Nanobody mutations against aegerolysin Aa-Pri1

The target is aegerolysin Aa-Pri1: MAYKQWIGIKNRSRLRRGDIRIKDAKLVSGKFYRGSKDNEITPSEINKIVIAPQSEASVHSCGRSDEARGTEGQYTLYEWNGTHETKICQVYWSAPWGAYSNVLSIRDWDPNTSDYSVIKDDVQQDSTIGNVEVVIAKLA

The starting nanobody, numbered sequentially along its chain: EVQLVESGGGLVQAGGSLRLSCVASGITFSLDAMAWYRQPPGNERDWVATIGERGTAYADSVKGRFTVSRDNAKNTLYLQMNSLEPEDTATYYCWDPDRRIWGQGTLVTVSS

Predicted complex (target, then binder):
Amino acid sequence: MAYKQWIGIKNRSRLRRGDIRIKDAKLVSGKFYRGSKDNEITPSEINKIVIAPQSEASVHSCGRSDEARGTEGQYTLYEWNGTHETKICQVYWSAPWGAYSNVLSIRDWDPNTSDYSVIKDDVQQDSTIGNVEVVIAKLA
Amino acid sequence: EVQLVESGGGLVQAGGSLRLSCVASGITFSLDAMAWYRQPPGNERDWVATIGERGTAYADSVKGRFTVSRDNAKNTLYLQMNSLEPEDTATYYCWDPDRRIWGQGTLVTVSS
């Protein structure tokens, strides 16, 4: 069952001020859901997520029961300070059906030049990805 | 008040090893994530290594040579540095993203 291939990404803001927002959510395969896997939501609904300072919000995705594919997708994290958006990174994942070639990666982000610290969990290769965390702070 | 204090720096010959410590005071160290950064003399800060609840990550320049770890019972973050090279010369800092605090740094000098 492709429902077995799922990810729950908890995006944790450690910003002192400014919101973290999501843009450009998209799927290569699978669906986004909220609460139950039967409650499919759209990429547009993911793009409305706003994470207050020191708070968190989760993005969930799973495979579709009628497809032999797991979940693969991405979204972009931005800081909004009331007047300006600043890109933080892209979050990418893949939990393929039929194999454990799992990926969670932080893209469009250079730890040496970014103003942001972005720390993610590792993913195991012996089961679906499941729940993972991404912690975002400002270095200065 | 939480403070981070690095130690274990010093002068070492190329090819040698050092183990850095970062001790948190004031509360338990059981945090979601911690990181090591370094600042070479006259240069900007470089990321070295990250440790989260699950897993670690390393800069390409230190992979296979450095290992980050922690002991939450001792409120201590470690950086084991092996096969040191002169390019590793820097002040090393620990970073706590949850509390947004830096340690004061410990100097590592690698002589050729």

All the structures and outcomes here come from computation, and none has been checked by experiment.

We begin with R54V+R100D. The nanobody's R54, in CDR2, forms a salt bridge with target D121 and hydrogen bonds to the backbone of D122 and N131, while its R100, in CDR3, lies against the similarly charged target R16. The mutant ranks far lower than the starting design, which remains our template, the best design so far. It has no reliable docked position. Losing the arginine's polar contacts could be responsible, but so could the new aspartate.

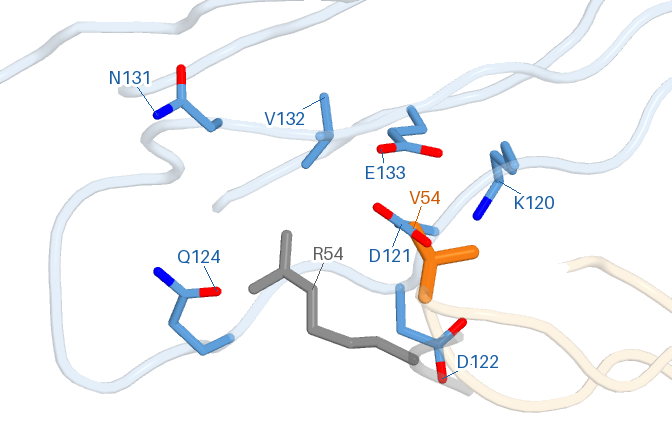
R54V laid onto the template's pose near target D121, D122 and N131, with the old side chain gray, the new one orange and target residues blue. Only one of the repeated predictions is pictured each time, with dashes for its possible hydrogen bonds; the discussion ignores those that don't recur across predictions.

Next comes D98K, at a CDR3 aspartate that pairs with target R14. Predicted affinity decreases sharply, and the model cannot place the nanobody with confidence. The likely reason is that lysine brings a positive charge up to an arginine, turning attraction into repulsion.

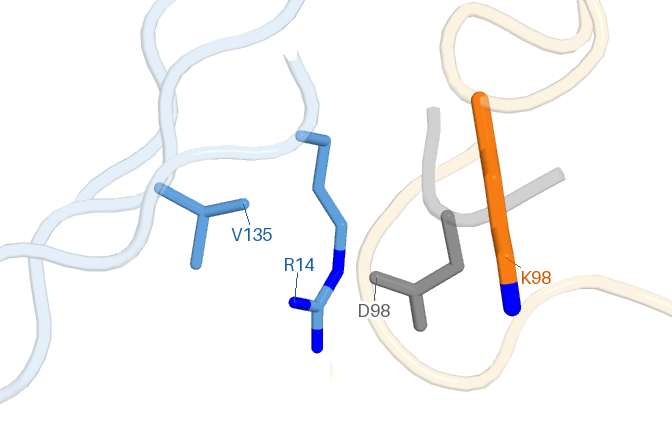
D98K beside target R14 and V135.

Now take M34T+R100I. The nanobody's M34, in CDR1, only grazes target I119, and its R100 faces target R16. This mutant is predicted to bind far better and becomes the template. T34 makes no lasting contact, while I100 rests against target R16, L139 and A140. The nanobody shifts, bringing its S30 and D32 to target R14 and R12, although some contacts elsewhere lapse. Isoleucine plausibly removes repulsion while still covering the hydrocarbon part of R16, but this pair alone cannot assign the credit.

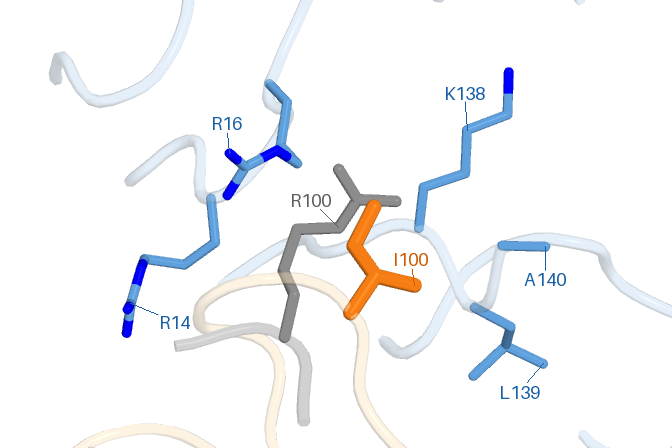
R100I among target R14, R16, L139 and A140.

E53R changes a CDR2 glutamate that sits close to another acid, target E133. Predicted affinity increases, and we carry the mutation forward. R53 forms salt bridges with target D121 and E133, so repulsion appears to have become attraction. The pose shifts again: the nanobody's A33, R54 and W95 recover contacts with target I119, N131 and S117, while its S30 and D32 give up contacts with the arginines.

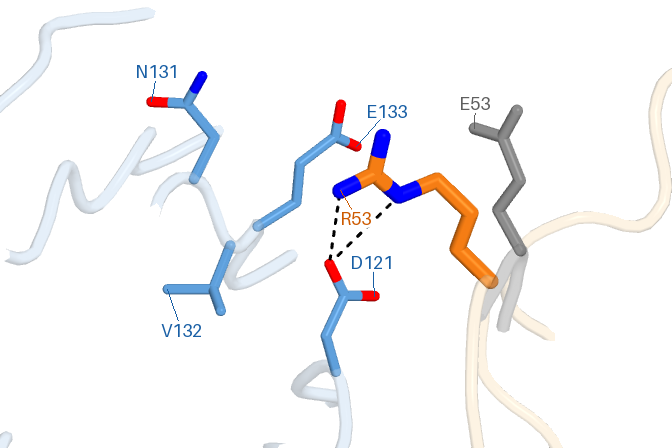
E53R next to target D121 and E133.

In T34A+G52N, both original residues are marginal contacts: T34 now brushes target I119, and G52, in CDR2, brushes I119 and K120. The mutant is far inferior by the score. A34 has no stable contact. N52 hydrogen bonds to target D121 and the K120 backbone, but the nanobody's R53, R54 and W95 all lose interactions. The asparagine may gain its bonds at the expense of its neighbors.

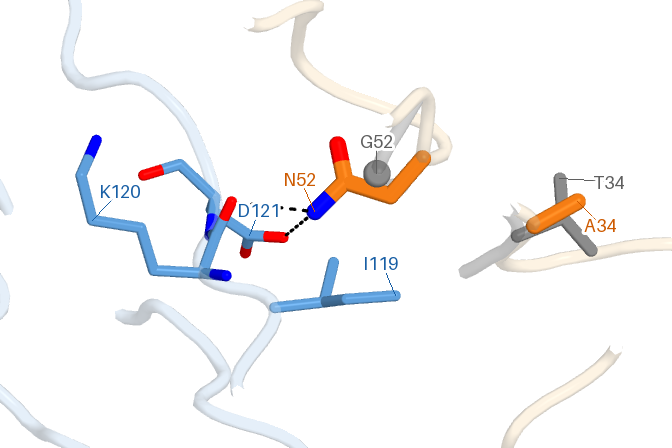
G52N and T34A with target I119, K120 and D121.

R54P+D98Y replaces the arginine that holds target D121, D122 and N131, along with the aspartate that now pairs with both target R12 and R14. The combination is computed to be highly unfavorable, and no dependable complex emerges. Proline has neither a charge nor a backbone NH, so it probably cannot do the arginine's job, though the bulky tyrosine may also contribute.

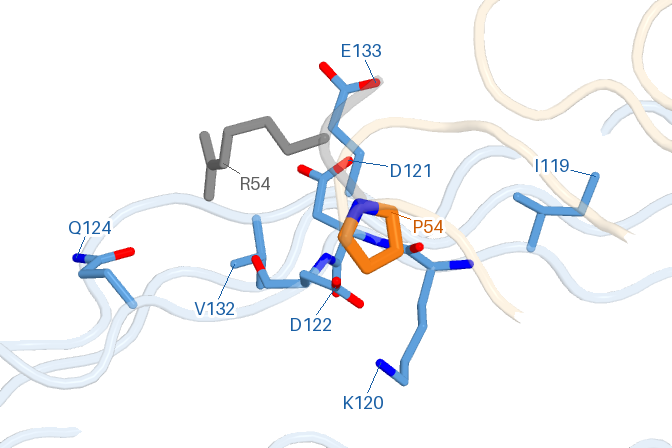
R54P laid onto the template's pose near target D121, D122 and E133.

Consider A33K+T56G. The nanobody's A33, in CDR1, rests on target I119, and its T56, in CDR2, just reaches target D122. This mutant ranks lower. G56 loses steady contact, while K33 lies along target I119 and V135 and forms salt bridges with D121 and E133. The nanobody's R53, however, loses its bridge to E133. Lysine may simply be competing for acids that already have a partner.

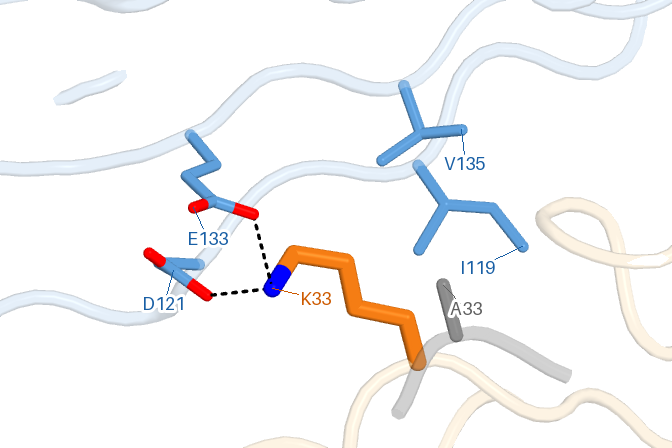
A33K with target I119, D121, E133 and V135.

P97R+D98A alters adjacent CDR3 residues, the proline lying on target I119 and V135 and the aspartate paired with target R12 and R14. It is predicted to bind much worse, with no trustworthy pose. One plausible cause is the long, positive side chain introduced at a hydrophobic spot bordered by arginines, though alanine's share is unknown.

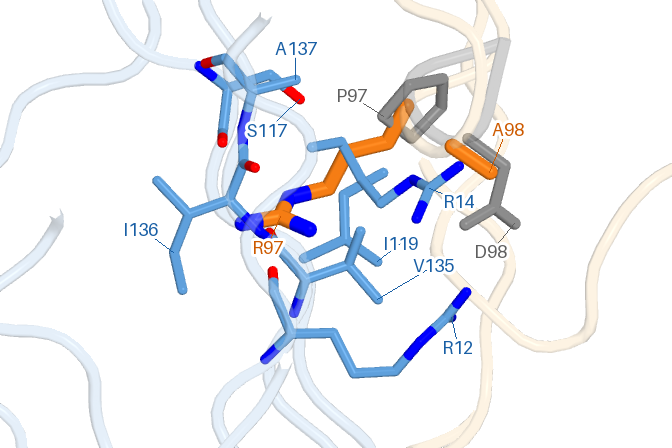
P97R and D98A laid onto the template's pose near target R12, R14, I119 and V135.

T34M restores the original methionine where threonine skims target I119. The ranking is essentially unchanged, and the template keeps T34. Methionine makes the same faint contact. This suggests that the earlier gain from M34T+R100I came mainly from the isoleucine.

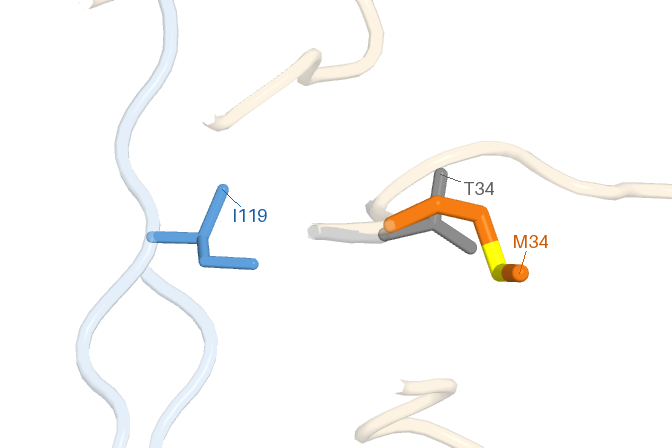
T34M near target I119.

T34I puts isoleucine at that same site on the edge of target I119. Predicted affinity decreases. I34 has no persistent contact, and the nanobody's I100 loses a backbone hydrogen bond to target R16. The contacts do not explain why isoleucine differs from both threonine and methionine here.

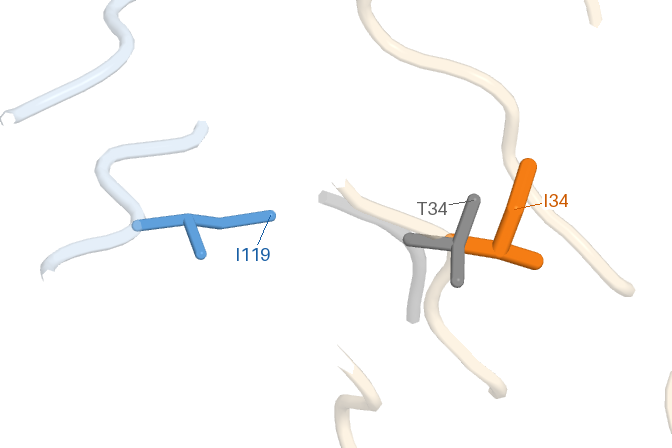
T34I near target I119.

We turn to P97Y+I100E. The proline covers target I119 and V135, and the isoleucine lies against target R14 and R16. The pair ranks much lower. Y97 spreads over target S117, V118, I119 and A137, and E100 forms a salt bridge with target R16. Yet the nanobody's W95 loses its hydrogen bond to S117, which now bonds to the tyrosine, and A33 leaves I119. The ring may crowd its neighbors, and the new salt bridge may not repay the loss of a nonpolar side chain.

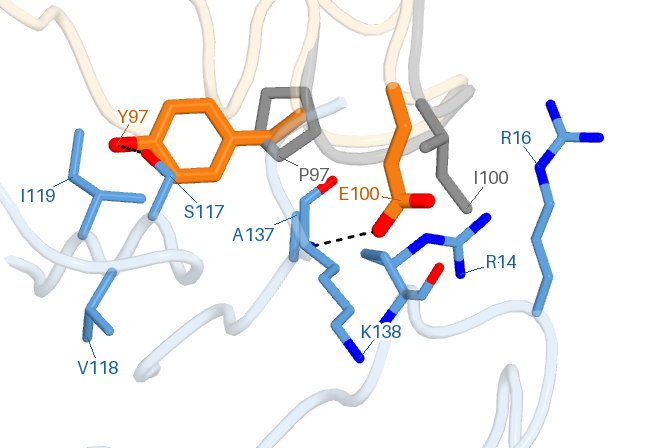
P97Y and I100E with target R14, R16, S117, I119 and A137.

W95Q replaces the CDR3 tryptophan that hydrogen bonds to target S117 and lies across A137, K138 and L139. The change is computed to be strongly unfavorable. Glutamine retains only a slight contact with L139, the pose moves, and the nanobody's R53 loses target D121. The broad indole ring seems to brace the interface in a way that a smaller, flexible amide cannot.

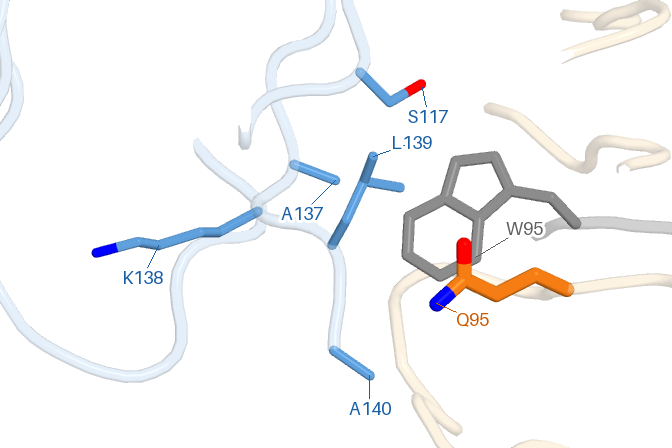
W95Q with target S117, A137, K138 and L139.

In G55K+D98E, the CDR2 glycine lightly touches target D122, and the aspartate pairs with target R12 and R14. Predicted affinity decreases greatly, and the binding position becomes uncertain. Glutamate preserves the negative charge, so the cause may be its extra length, or a loop that accommodates lysine poorly in place of glycine.

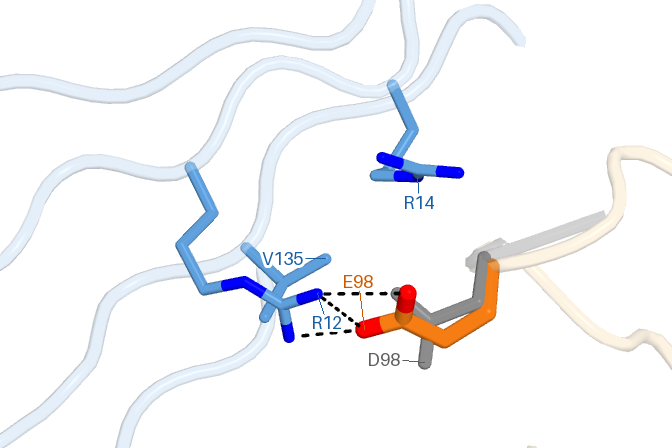
D98E beside target R12, R14 and V135.

I100D puts an acid where isoleucine lies against target R14 and R16. The mutant is predicted to bind far worse. Aspartate makes only glancing contact with target R16 and A140, with no salt bridge, and the nanobody's R53, W95 and P97 lose contacts too. Despite the nearby positive charges, this position appears to prefer nonpolar packing, which agrees with the earlier mutants carrying an acid here.

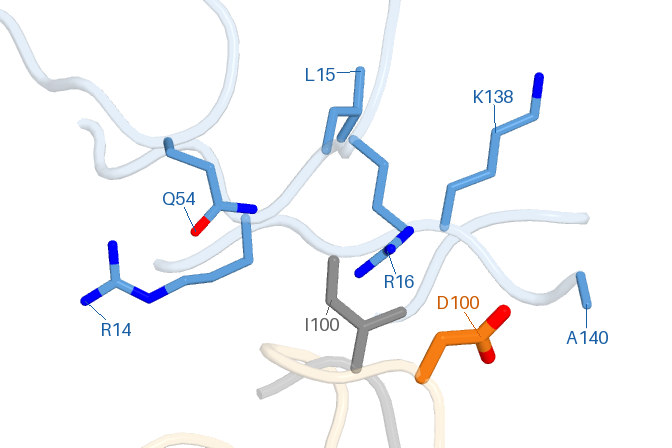
I100D near target R14, R16 and A140.

P97A+D98V again changes the proline on target I119 and V135 and the aspartate paired with target R12 and R14. The mutant is superior by the score and becomes the template. A97 lightly touches the surrounding target surface, and V98 keeps a backbone hydrogen bond to R14. The salt bridges are gone, so they are dispensable in this context. The contacts do not account for the gain, and we cannot tell which mutation supplies it.

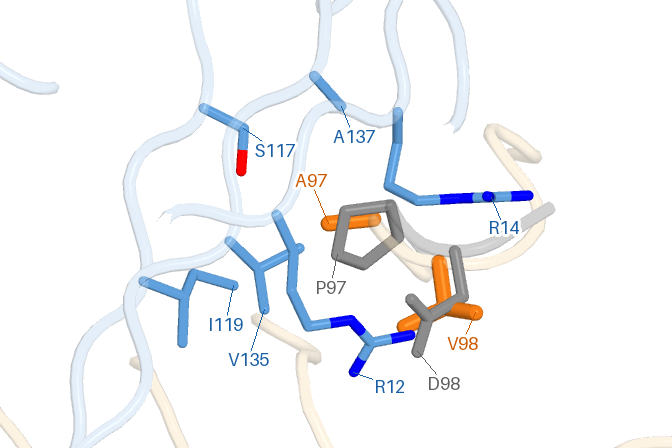
P97A and D98V with target R12, R14, I119 and V135.

G52A+G55A adds a methyl group to each of the CDR2 glycines that graze target I119 and D122, respectively. It ranks lower. A52 brushes target I119 and K120, and A55 sits against D121 and D122. The added contact does not help, perhaps because the loop needs the backbone freedom of glycine at one or both sites.

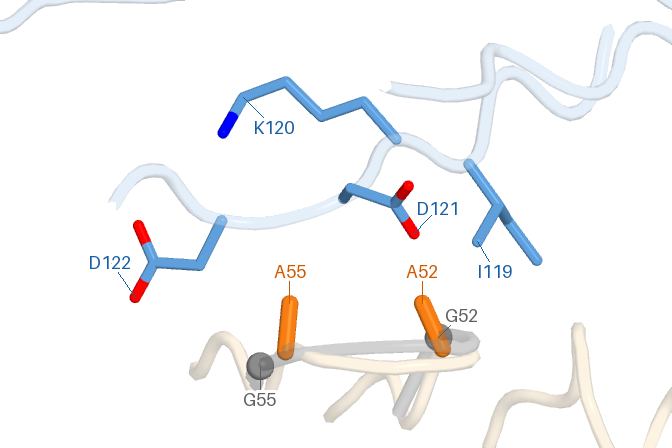
G52A and G55A with target I119, K120, D121 and D122.

A33V+A97F enlarges two alanines: A33 rests on target I119 and V135, and A97 lightly contacts the same patch. The mutant is markedly inferior by the score. F97 covers target S117, I119, V135 and A137, but V33 hardly reaches I119, and the nanobody's W95 and R53 lose their bonds to target S117 and D121. As with tyrosine, a ring at 97 may displace useful neighbors, although valine could share the blame.

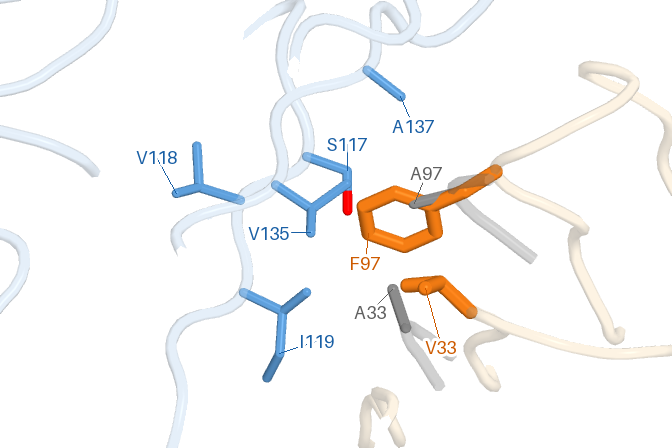
A33V and A97F with target S117, I119, V135 and A137.

G52E+V98G changes the glycine at the edge of target I119 and the valine whose backbone bonds to target R14. Predicted affinity decreases steeply, and the model settles on no convincing pose. Glutamate may be repelled by target E133, or glycine may leave CDR3 too flexible.

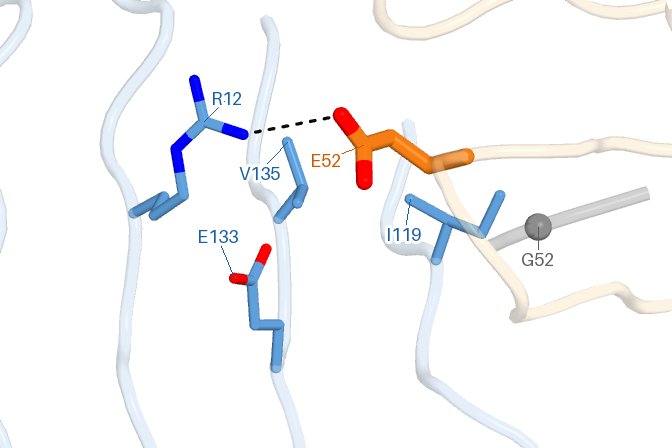
G52E near target R12, I119, E133 and V135.

The best design overall carries M34T+E53R+P97A+D98V+R100I. It ranks far higher than the start, and its interface is predicted with confidence.

Its sequence is: EVQLVESGGGLVQAGGSLRLSCVASGITFSLDATAWYRQPPGNERDWVATIGRRGTAYADSVKGRFTVSRDNAKNTLYLQMNSLEPEDTATYYCWDAVRIIWGQGTLVTVSS

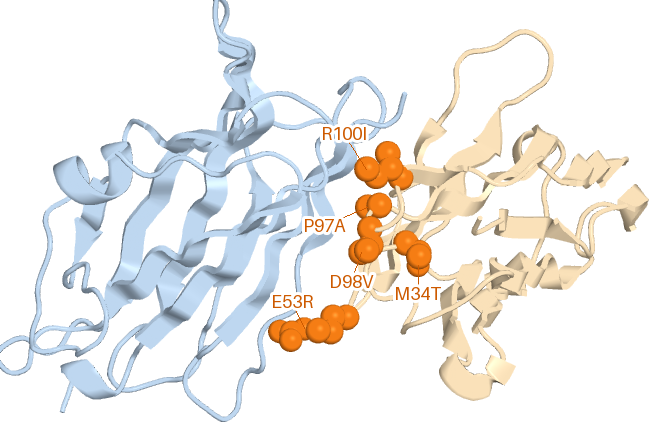
The final complex, with the target pale blue, the nanobody pale orange and side chains that differ from the start as orange spheres.

So what does this target want? The predictions favor arginines at nanobody positions 53 and 54, facing the acidic patch of target D121 and E133, and tryptophan at 95, spanning target S117 and A137 to L139. At 100 they favor nonpolar isoleucine against target R14 and R16. Small side chains at 33 and 97 suit the surface around target I119 and V135, and valine at 98 does well alongside A97. The nanobody's Y37, R45 and W102 around target L139, W47 at P111 and N112, and T50 at I119 complete the modelled interface, though they were never varied.

The predictions disfavor positive charge at 98, either charge at 100, and isoleucine at 34. Bulky residues at 33 or 97 and replacements for the glycines at 52 and 55 also fare poorly, though that evidence comes only from paired mutations. Throughout, a new contact offers little when it comes at the cost of those made by R53, R54 or W95.